A binder for this site on an aminoglycoside acetyltransferase from the Terrabacteria group had to recognize a chemically mixed surface. Aromatic rings lay beside acidic and basic groups on strands bordered by loops, and covering such rings risks stripping water from their charged neighbors.

Target sequence: MDIRRAQPDDFPYLKPMLLDMGFVDHPAALETRFAHFCADPFHHLFVALRAEERLGYAAVHDYGPHLRSGDRHRTAKLDDLYTRPDARRQGVGRALMRGVEAWAQTAPVRYVFWYANQREAGPAYRAMGYAAQPSGQEGYDFFEIDLGNPDLRLPHALRGS

Starting 63-residue minibinder: MMSKEEFLELLSEAYSGFNEFISENKDSLSADEMYALKSQFDEFIFELRIAHRDGKLPYRRRI

Backbone model:
């Protein structure tokens, strides 16, 4: 299974996935927005492939640097992690998160964070080895990768295992 | 410095205020606008977590 950056020609395959995620405003403009996100320096889209079959995607939003402090606390949010229903429980989500982690290790970010519902996506993140933390919001856990903290950097070393 | 318990109370109050704002304005906001507001709010909350971890949040006091 291969993980790479999404490209505009992935859109026909990812469009059903984006619609299944929901909350799509102006769906007639979705293709144009997708192409802009593929090129945007602060949005990072990853696609999971098996041969030519697209199995899922991840979307990351890098909040960018501060002029005076630079990248000291440079932070990104994992906005989406999606696996096609017929490709679930095949390690697609784990492979996508490995891609996000590999990107974060070469990017100027210190943190990647996200929230997950405790009864739905949360168990999957815990099974991947990420630590659930209190979010301050009932029913949700907070999750993060902190590249400056070994206990939160990479929940399990998949390389050389 | 702010305790873990006081910090979690602060986060709960912040989410309650944000959620009330969204609820009161949901009929006038598009999904894109709500996403943008949530994205900025989540970043703000994460900055508070950093400040708390670094011992930079004082405990609450009355003025």
């Amino acid at each position: 299974m291969d993980i790479r950056r999404a490209q505009p020609d992935d859109f026909p395959y990812l469009k059903p996935m984006l619609l299944d995620m929901g909350f799509v405003d102006h769906p007639a403009a979705l293709e144009t927005r997708f192409a802009h996100f593929c090129a945007d320096p602060f949005h990072h889209l990853f696609v999971a492939l098996r041969a030519e079959e697209r199995l899922g995607y991840a979307a990351v939003h890098d909040y960018g640097p501060h002029l005076r402090s630079g990248d000291r606390h440079r932070t990104a949010k994992l906005d989406d992690l999606y696996t096609r229903p017929d490709a679930r429980r095949q390690g697609v989500g784990r492979a996508l998160m490995r891609g996000v982690e590999a990107w974060a290790q070469t990017a100027p970010v210190r943190y990647v964070f996200w929230y997950a519902n405790q009864r739905e996506a949360g168990p999957a993140y815990r099974a991947m080895g990420y630590a659930a933390q209190p979010s301050g919001q009932e029913g949700y856990d907070f999750f993060e990768i902190d590249l400056g903290n070994p206990d939160l950097r990479l929940p399990h070393a998949l390389r050389g295992s | 410095m702010m305790s873990k318990e006081e910090f979690l109370e602060l986060l709960s109050e912040a989410y309650s205020g944000f959620n009330e704002f969204i609820s009161e304005n949901k009929d006038s906001l598009s999904a894109d606008e709500m996403y943008a507001l949530k994205s900025q709010f989540d970043e703000f909350i994460f900055e508070l977590r950093i400040a708390h971890r670094d011992g930079k949040l004082p405990y609450r006091r009355r003025i």

The binder's second helix made most of the contacts, while its first helix lay against the target loop spanning Q133 to Q137. All structures and effects described here were computed, with each predicted complex assessed at its interface, and none was measured.

## Candidate 1: positions 46 and 49

Our model estimated that F46→Y/R49→H greatly diminished binding relative to the start. Binder F46 had rested against target T75, Y111, F113 and F142, while binder R49 touched F142 and hydrogen-bonded to the target backbone at P134. The candidate could not be placed reliably. The added hydroxyl, the loss of arginine's reach or both may have been responsible.

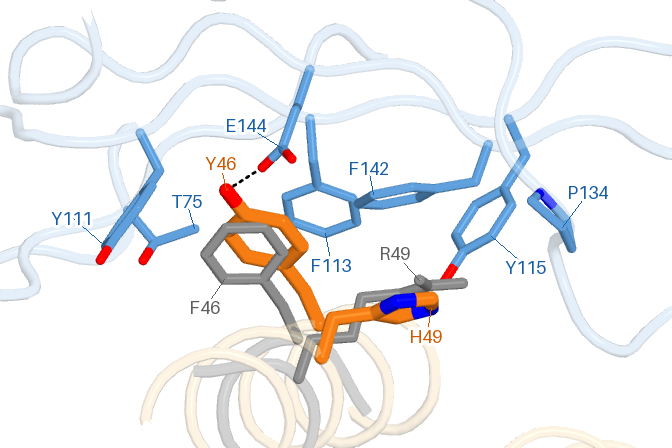
F46→Y/R49→H is shown near target Y111, F113, P134 and F142, with old side chains gray, new ones orange and target residues blue. These views use one predicted model apiece and draw its polar contacts as dashes; the discussion ignores those that don't recur across predictions.

## Candidate 2: positions 45 and 49

When I45→V/R49→L was tried, predicted binding dropped sharply and the binder's placement became uncertain. Binder I45 had only grazed target Y115, so suspicion fell on position 49, where leucine could not reproduce arginine's hydrogen bond. The paired replacement left that inference untested.

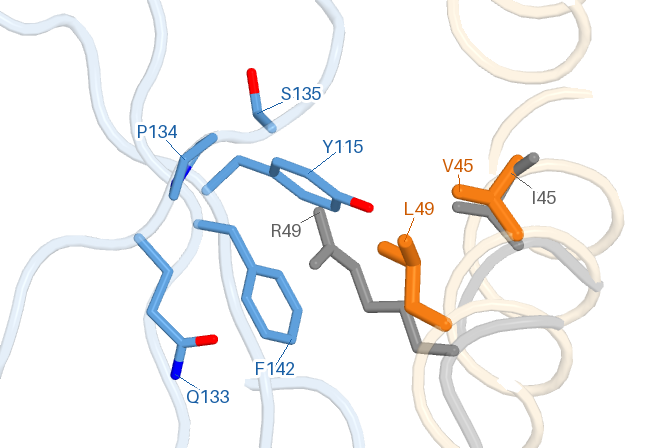
I45→V/R49→L is overlaid on the earlier pose near target Y115, P134 and F142.

## Candidate 3: position 54

Per the model, D54→E probably enhanced recognition of the target. The aspartate, late in the second helix, had scarcely reached target H73. Glutamate, longer by a methylene group, hydrogen-bonded to H73 and formed a salt bridge with target R72, apparently delivering the same charge to a more useful place. This became the best design so far.

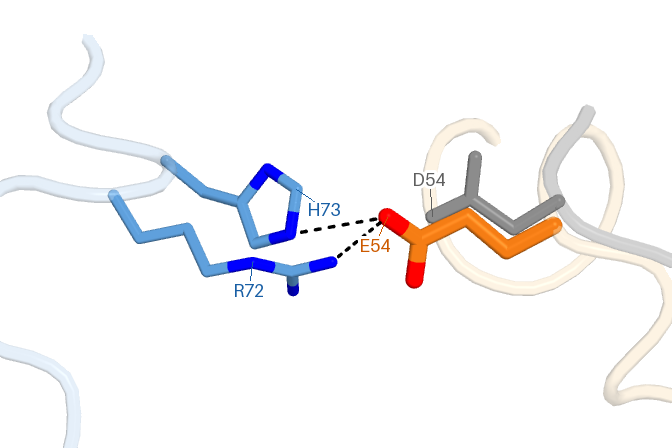
D54→E is shown beside target R72 and H73.

## Candidate 4: position 31

Our model estimated that A31→Y weakened binding. Like alanine, the tyrosine lay against target F23 and D25, and its backbone hydrogen-bonded to D25. A helical turn away, however, binder Y35 lost its packing against target D79, suggesting that the larger residue disturbed its neighbor. The candidate was set aside.

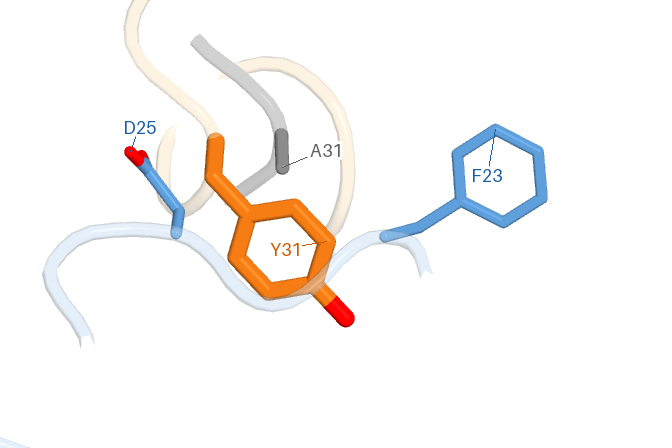
A31→Y is shown beside target F23 and D25.

## Candidate 5: position 54

With E54→Q, modelled binding fell. Glutamine kept the hydrogen bond to target H73 but lost the salt bridge to target R72. An unfavorable approach of binder K56 to R72 also disappeared, evidently without compensating. Together with the aspartate result, this implied that both charge and length mattered, and E54 stayed.

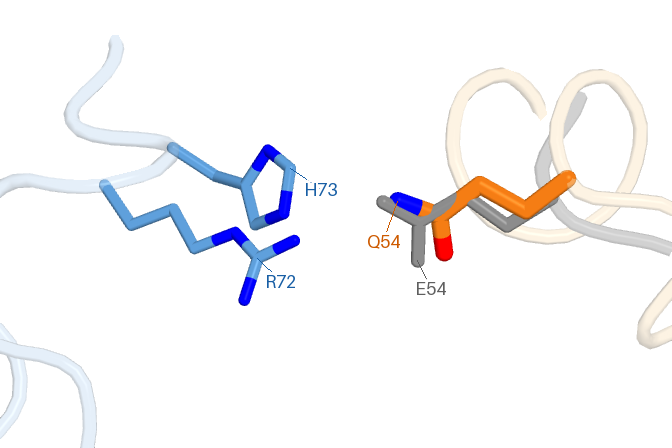
E54→Q is shown with target R72 and H73.

## Candidate 6: positions 12 and 39

Per the model, S12→H/S39→W probably impaired recognition severely. Binder S12 had brushed target G136, and binder S39 had hydrogen-bonded to target H61 and Y63. No dependable complex emerged. Tryptophan removed a bonding hydroxyl and may have been too bulky, although the histidine could also have contributed.

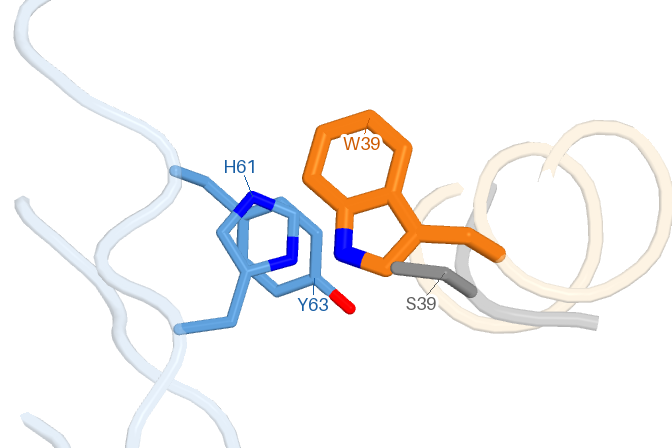
S39→W is overlaid on the earlier pose beside target H61 and Y63.

## Candidate 7: position 11

Our model estimated that L11→N greatly reduced binding. The leucine had made only glancing contact with target S135 and G136, too little to explain why the binder could no longer be placed with confidence. Perhaps it supported the binder's own fold, a role poorly suited to polar asparagine.

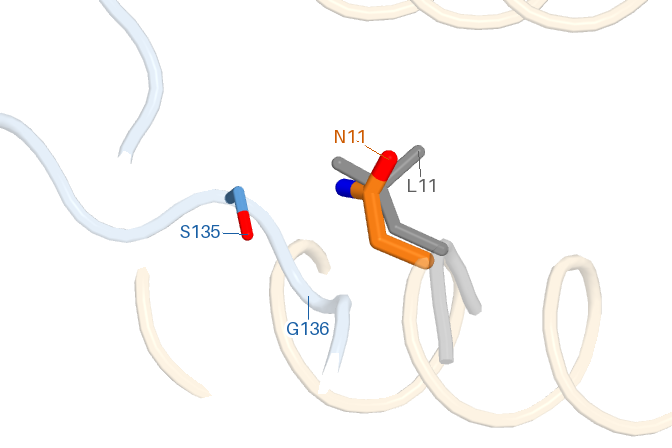
L11→N is shown near target S135 and G136.

## Candidate 8: position 15

When Y15→F was tried, predicted binding rose. Phenylalanine preserved the first helix's packing against target Y115 and Q137 while giving up a hydrogen bond to Y115. That bond may not have repaid the cost of taking the hydroxyl out of water. F15 joined E54 in the best design so far.

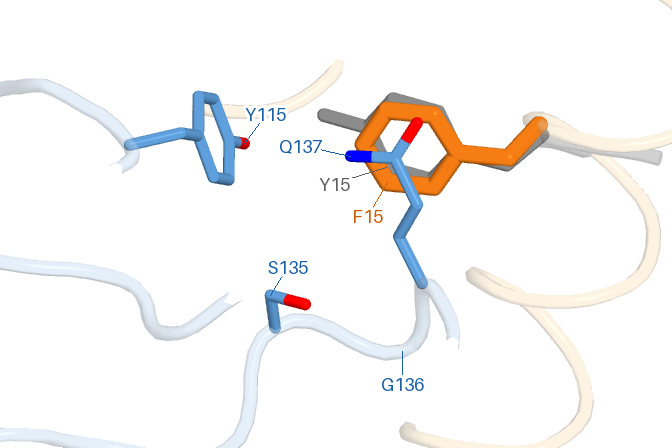
Y15→F is shown with target Y115, S135, G136 and Q137.

## Candidate 9: positions 11 and 46

Per the model, L11→F/F46→N probably made recognition far worse, and the binding geometry was left unresolved. Asparagine offered little to replace the ring that had lain against target Y111, F113 and F142. Binder position 11 had already proved sensitive, however, so either replacement could have been at fault.

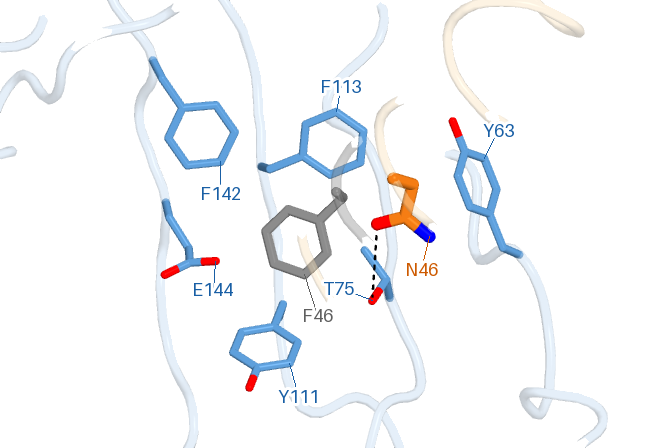
F46→N is shown among target T75, Y111, F113 and F142.

## Candidate 10: positions 11 and 12

Our model estimated a large loss of binding for L11→A/S12→T. Both original residues had merely skirted the target loop around G136, so lost contacts hardly accounted for the absence of a reliable complex. Alanine may have left a cavity in the binder, and β-branched threonine may have strained its helix.

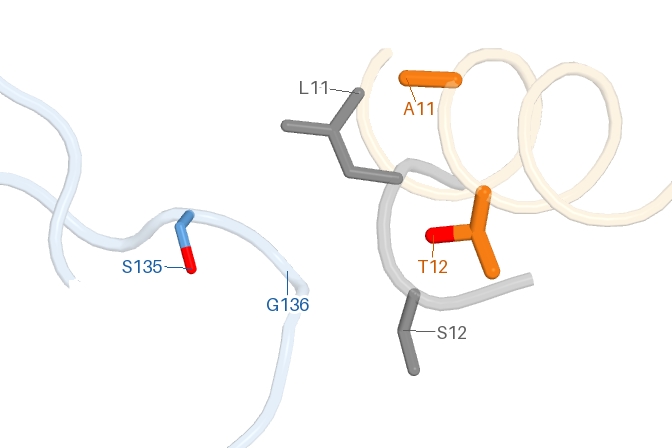
L11→A/S12→T is shown near target S135 and G136.

## Candidate 11: positions 15 and 46

With F15→A/F46→H, computed binding declined. Binder H46 retained phenylalanine's packing partners and added hydrogen bonds to target T75 and E144. Binder A15 still touched target Q137 but no longer reached target Y115. Losing that aromatic contact plausibly outweighed anything the histidine offered, and the pair was not kept.

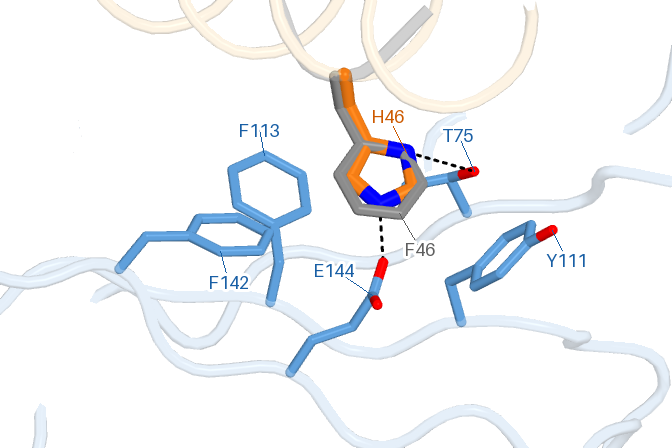
F46→H is shown among target T75, Y111, F113, F142 and E144.

## Candidate 12: positions 8 and 39

Per the model, L8→I/S39→F probably damaged recognition badly, leaving no trustworthy arrangement. Isoleucine reshaped the side chain that had met target P134, and phenylalanine removed the hydroxyl beside target H61 and Y63. The result again suggested limited room at binder position 39, though again without isolating it.

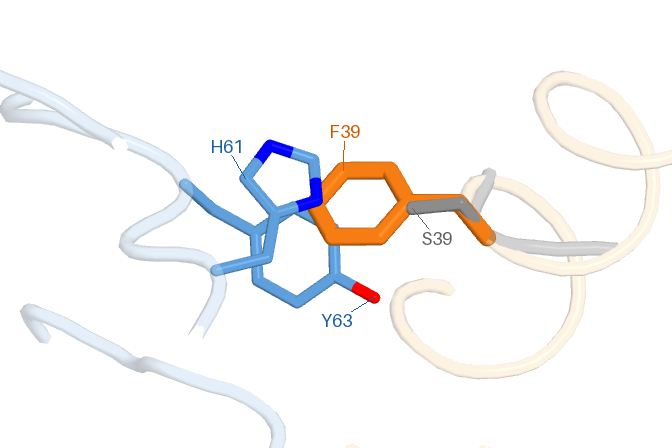
S39→F is overlaid on the earlier pose beside target H61 and Y63.

## Candidate 13: positions 8 and 35

Our model estimated that L8→F/Y35→T greatly diminished binding. Binder L8 had rested on target P134, and binder Y35 had hydrogen-bonded to target D79, but neither new residue held a consistent contact. The binder shifted, breaking its S39 hydrogen bond to target Y63 and its E54 salt bridge to target R72. The damage thus extended well beyond the replaced positions.

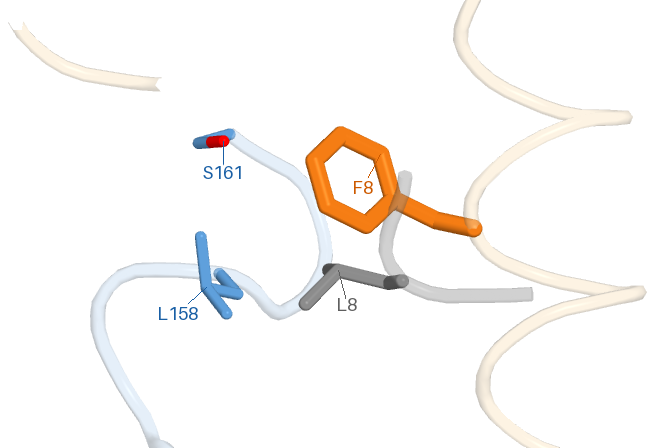
L8→F is shown near target L158 and S161, with the old binder overlaid on the new pose.

## Candidate 14: positions 31 and 34

When A31→Y/M34→Q was tried, predicted binding increased. Binder Y31 kept the backbone hydrogen bond to target D25 and spread across target F23, V24 and D25, while binder R49 gained a hydrogen bond to the target backbone at S135. Neither residue at position 34 engaged the target consistently. Since A31→Y alone had fared worse, its effect may have depended on Q34 or on the F15 acquired in between. Both replacements were carried forward.

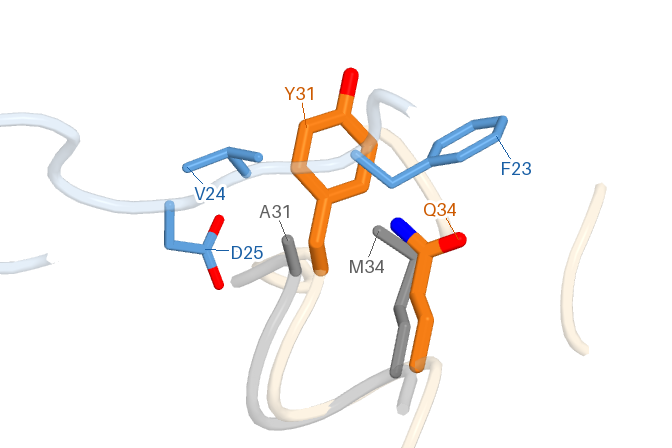
A31→Y/M34→Q is shown with target F23, V24 and D25.

## Candidate 15: positions 19 and 53

Per the model, N19→Y/R53→H probably impaired recognition greatly, and no convincing complex formed. Binder R53 had made a salt bridge with target E144, which the shorter, mostly neutral histidine was unlikely to sustain. Added bulk at binder position 19, previously just grazing target Q137, may also have interfered.

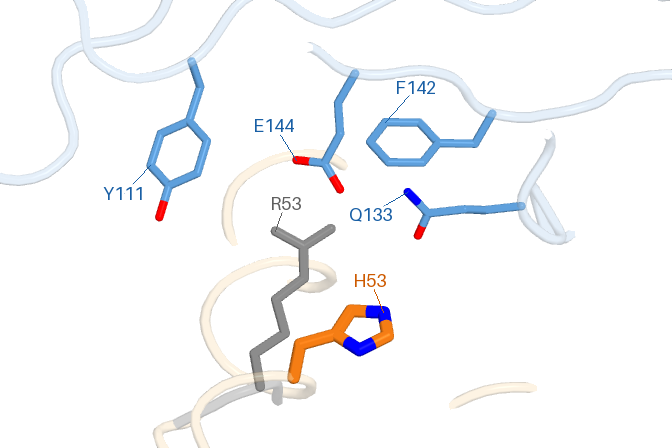
R53→H is overlaid on the earlier pose near target Y111, Q133, F142 and E144.

## Candidate 16: position 63

Our model estimated that I63→S left binding about unchanged. The binder's terminal residue made no lasting target contact in either form. The bond from binder R49 to the target backbone at S135 disappeared without evident cost, and I63 was retained.

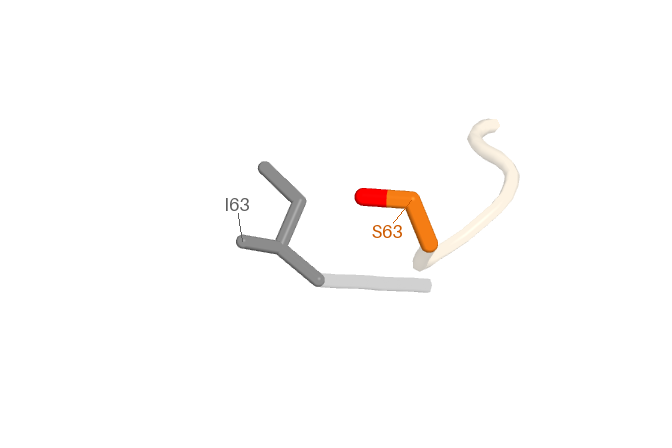
I63→S is shown with the old binder overlaid on the new pose and no target residue near enough to draw.

## Candidate 17: positions 43 and 46

With E43→Y/F46→H, modelled binding rose. Binder Y43 extended glutamate's contact with target Y63 to include target T75. Binder H46 kept the ring contacts and hydrogen-bonded to target E144, although binder R49 lost its bond to the backbone of target P134. Polar rings seemed to suit this partly aromatic, partly polar patch. Neither could be credited alone, and both entered the best design so far.

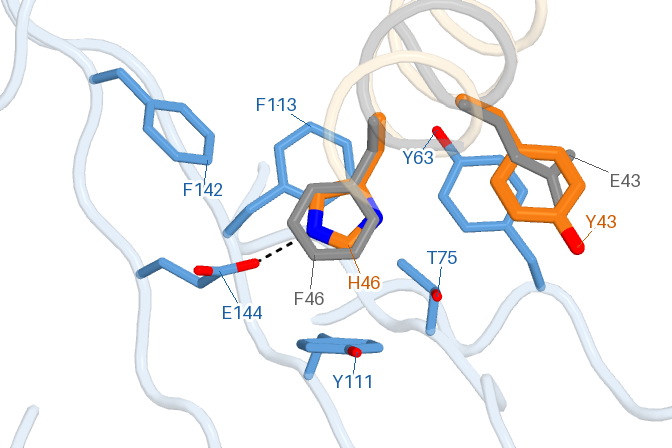
E43→Y/F46→H is shown among target Y63, T75, Y111, F113, F142 and E144.

## Candidate 18: positions 15 and 49

Per the model, F15→M/R49→V probably weakened recognition severely. Methionine preserved contact with target Y115 and Q137 and added S135. Valine, however, lost arginine's hydrogen bonds to target Y115 and the S135 backbone, along with its packing against target F142, making it the likelier cause. New hydrogen bonds from binder S12 to the target G136 backbone and from binder Y35 to target D79 did not compensate.

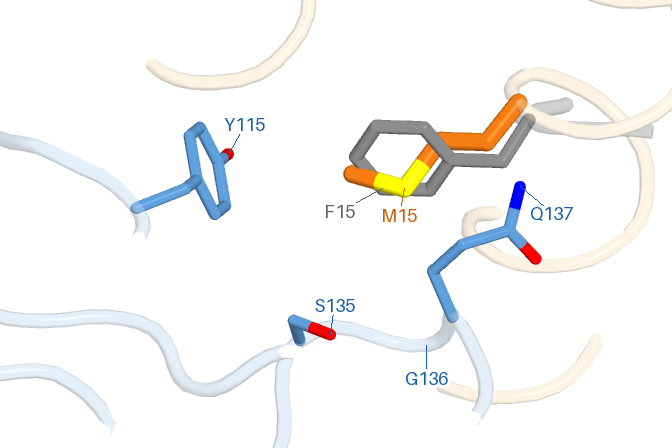
F15→M is shown with target Y115, S135, G136 and Q137.

## The resulting design

Candidate 17 was the best overall, with far better predicted binding than the start. It carried Y15→F/A31→Y/M34→Q/E43→Y/F46→H/D54→E.

Final sequence: MMSKEEFLELLSEAFSGFNEFISENKDSLSYDEQYALKSQFDYFIHELRIAHREGKLPYRRRI

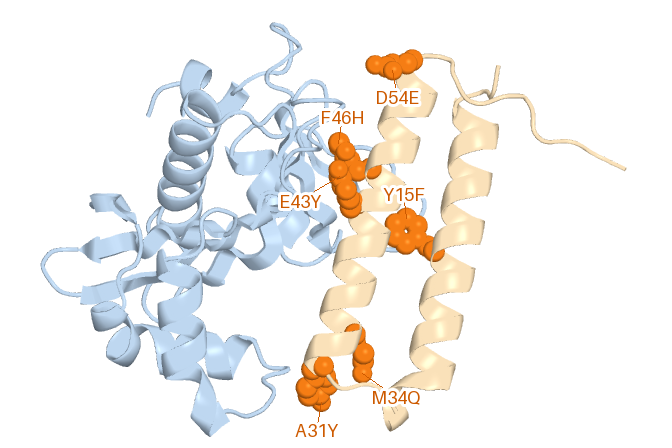
The final complex is shown with the target pale blue, the binder pale orange and side chains that differ from the start as orange spheres.

The predictions favored a helix presenting rings to the target's strands, flanked by complementary charges. Binder Y43 and H46, favored as a pair, covered target Y63, T75, Y111, F113 and F142, while binder D42, R53 and E54 met target K77, E144 and R72, respectively. Single replacements gave the clearest support to a long acidic side chain at binder position 54 and a ring without a hydroxyl at 15. Tyrosine at 31 was favored only in a design that also held Q34 and F15.

The predictions also favored keeping the binder's leucines at 8 and 11, tyrosine at 35, small polar serine at 39 and long, basic arginines at 49 and 53, although only L11 was tested alone. They argued against bulk at 39, shortening either arginine, neutralizing 54, and assuming that a residue with little target contact was free to change.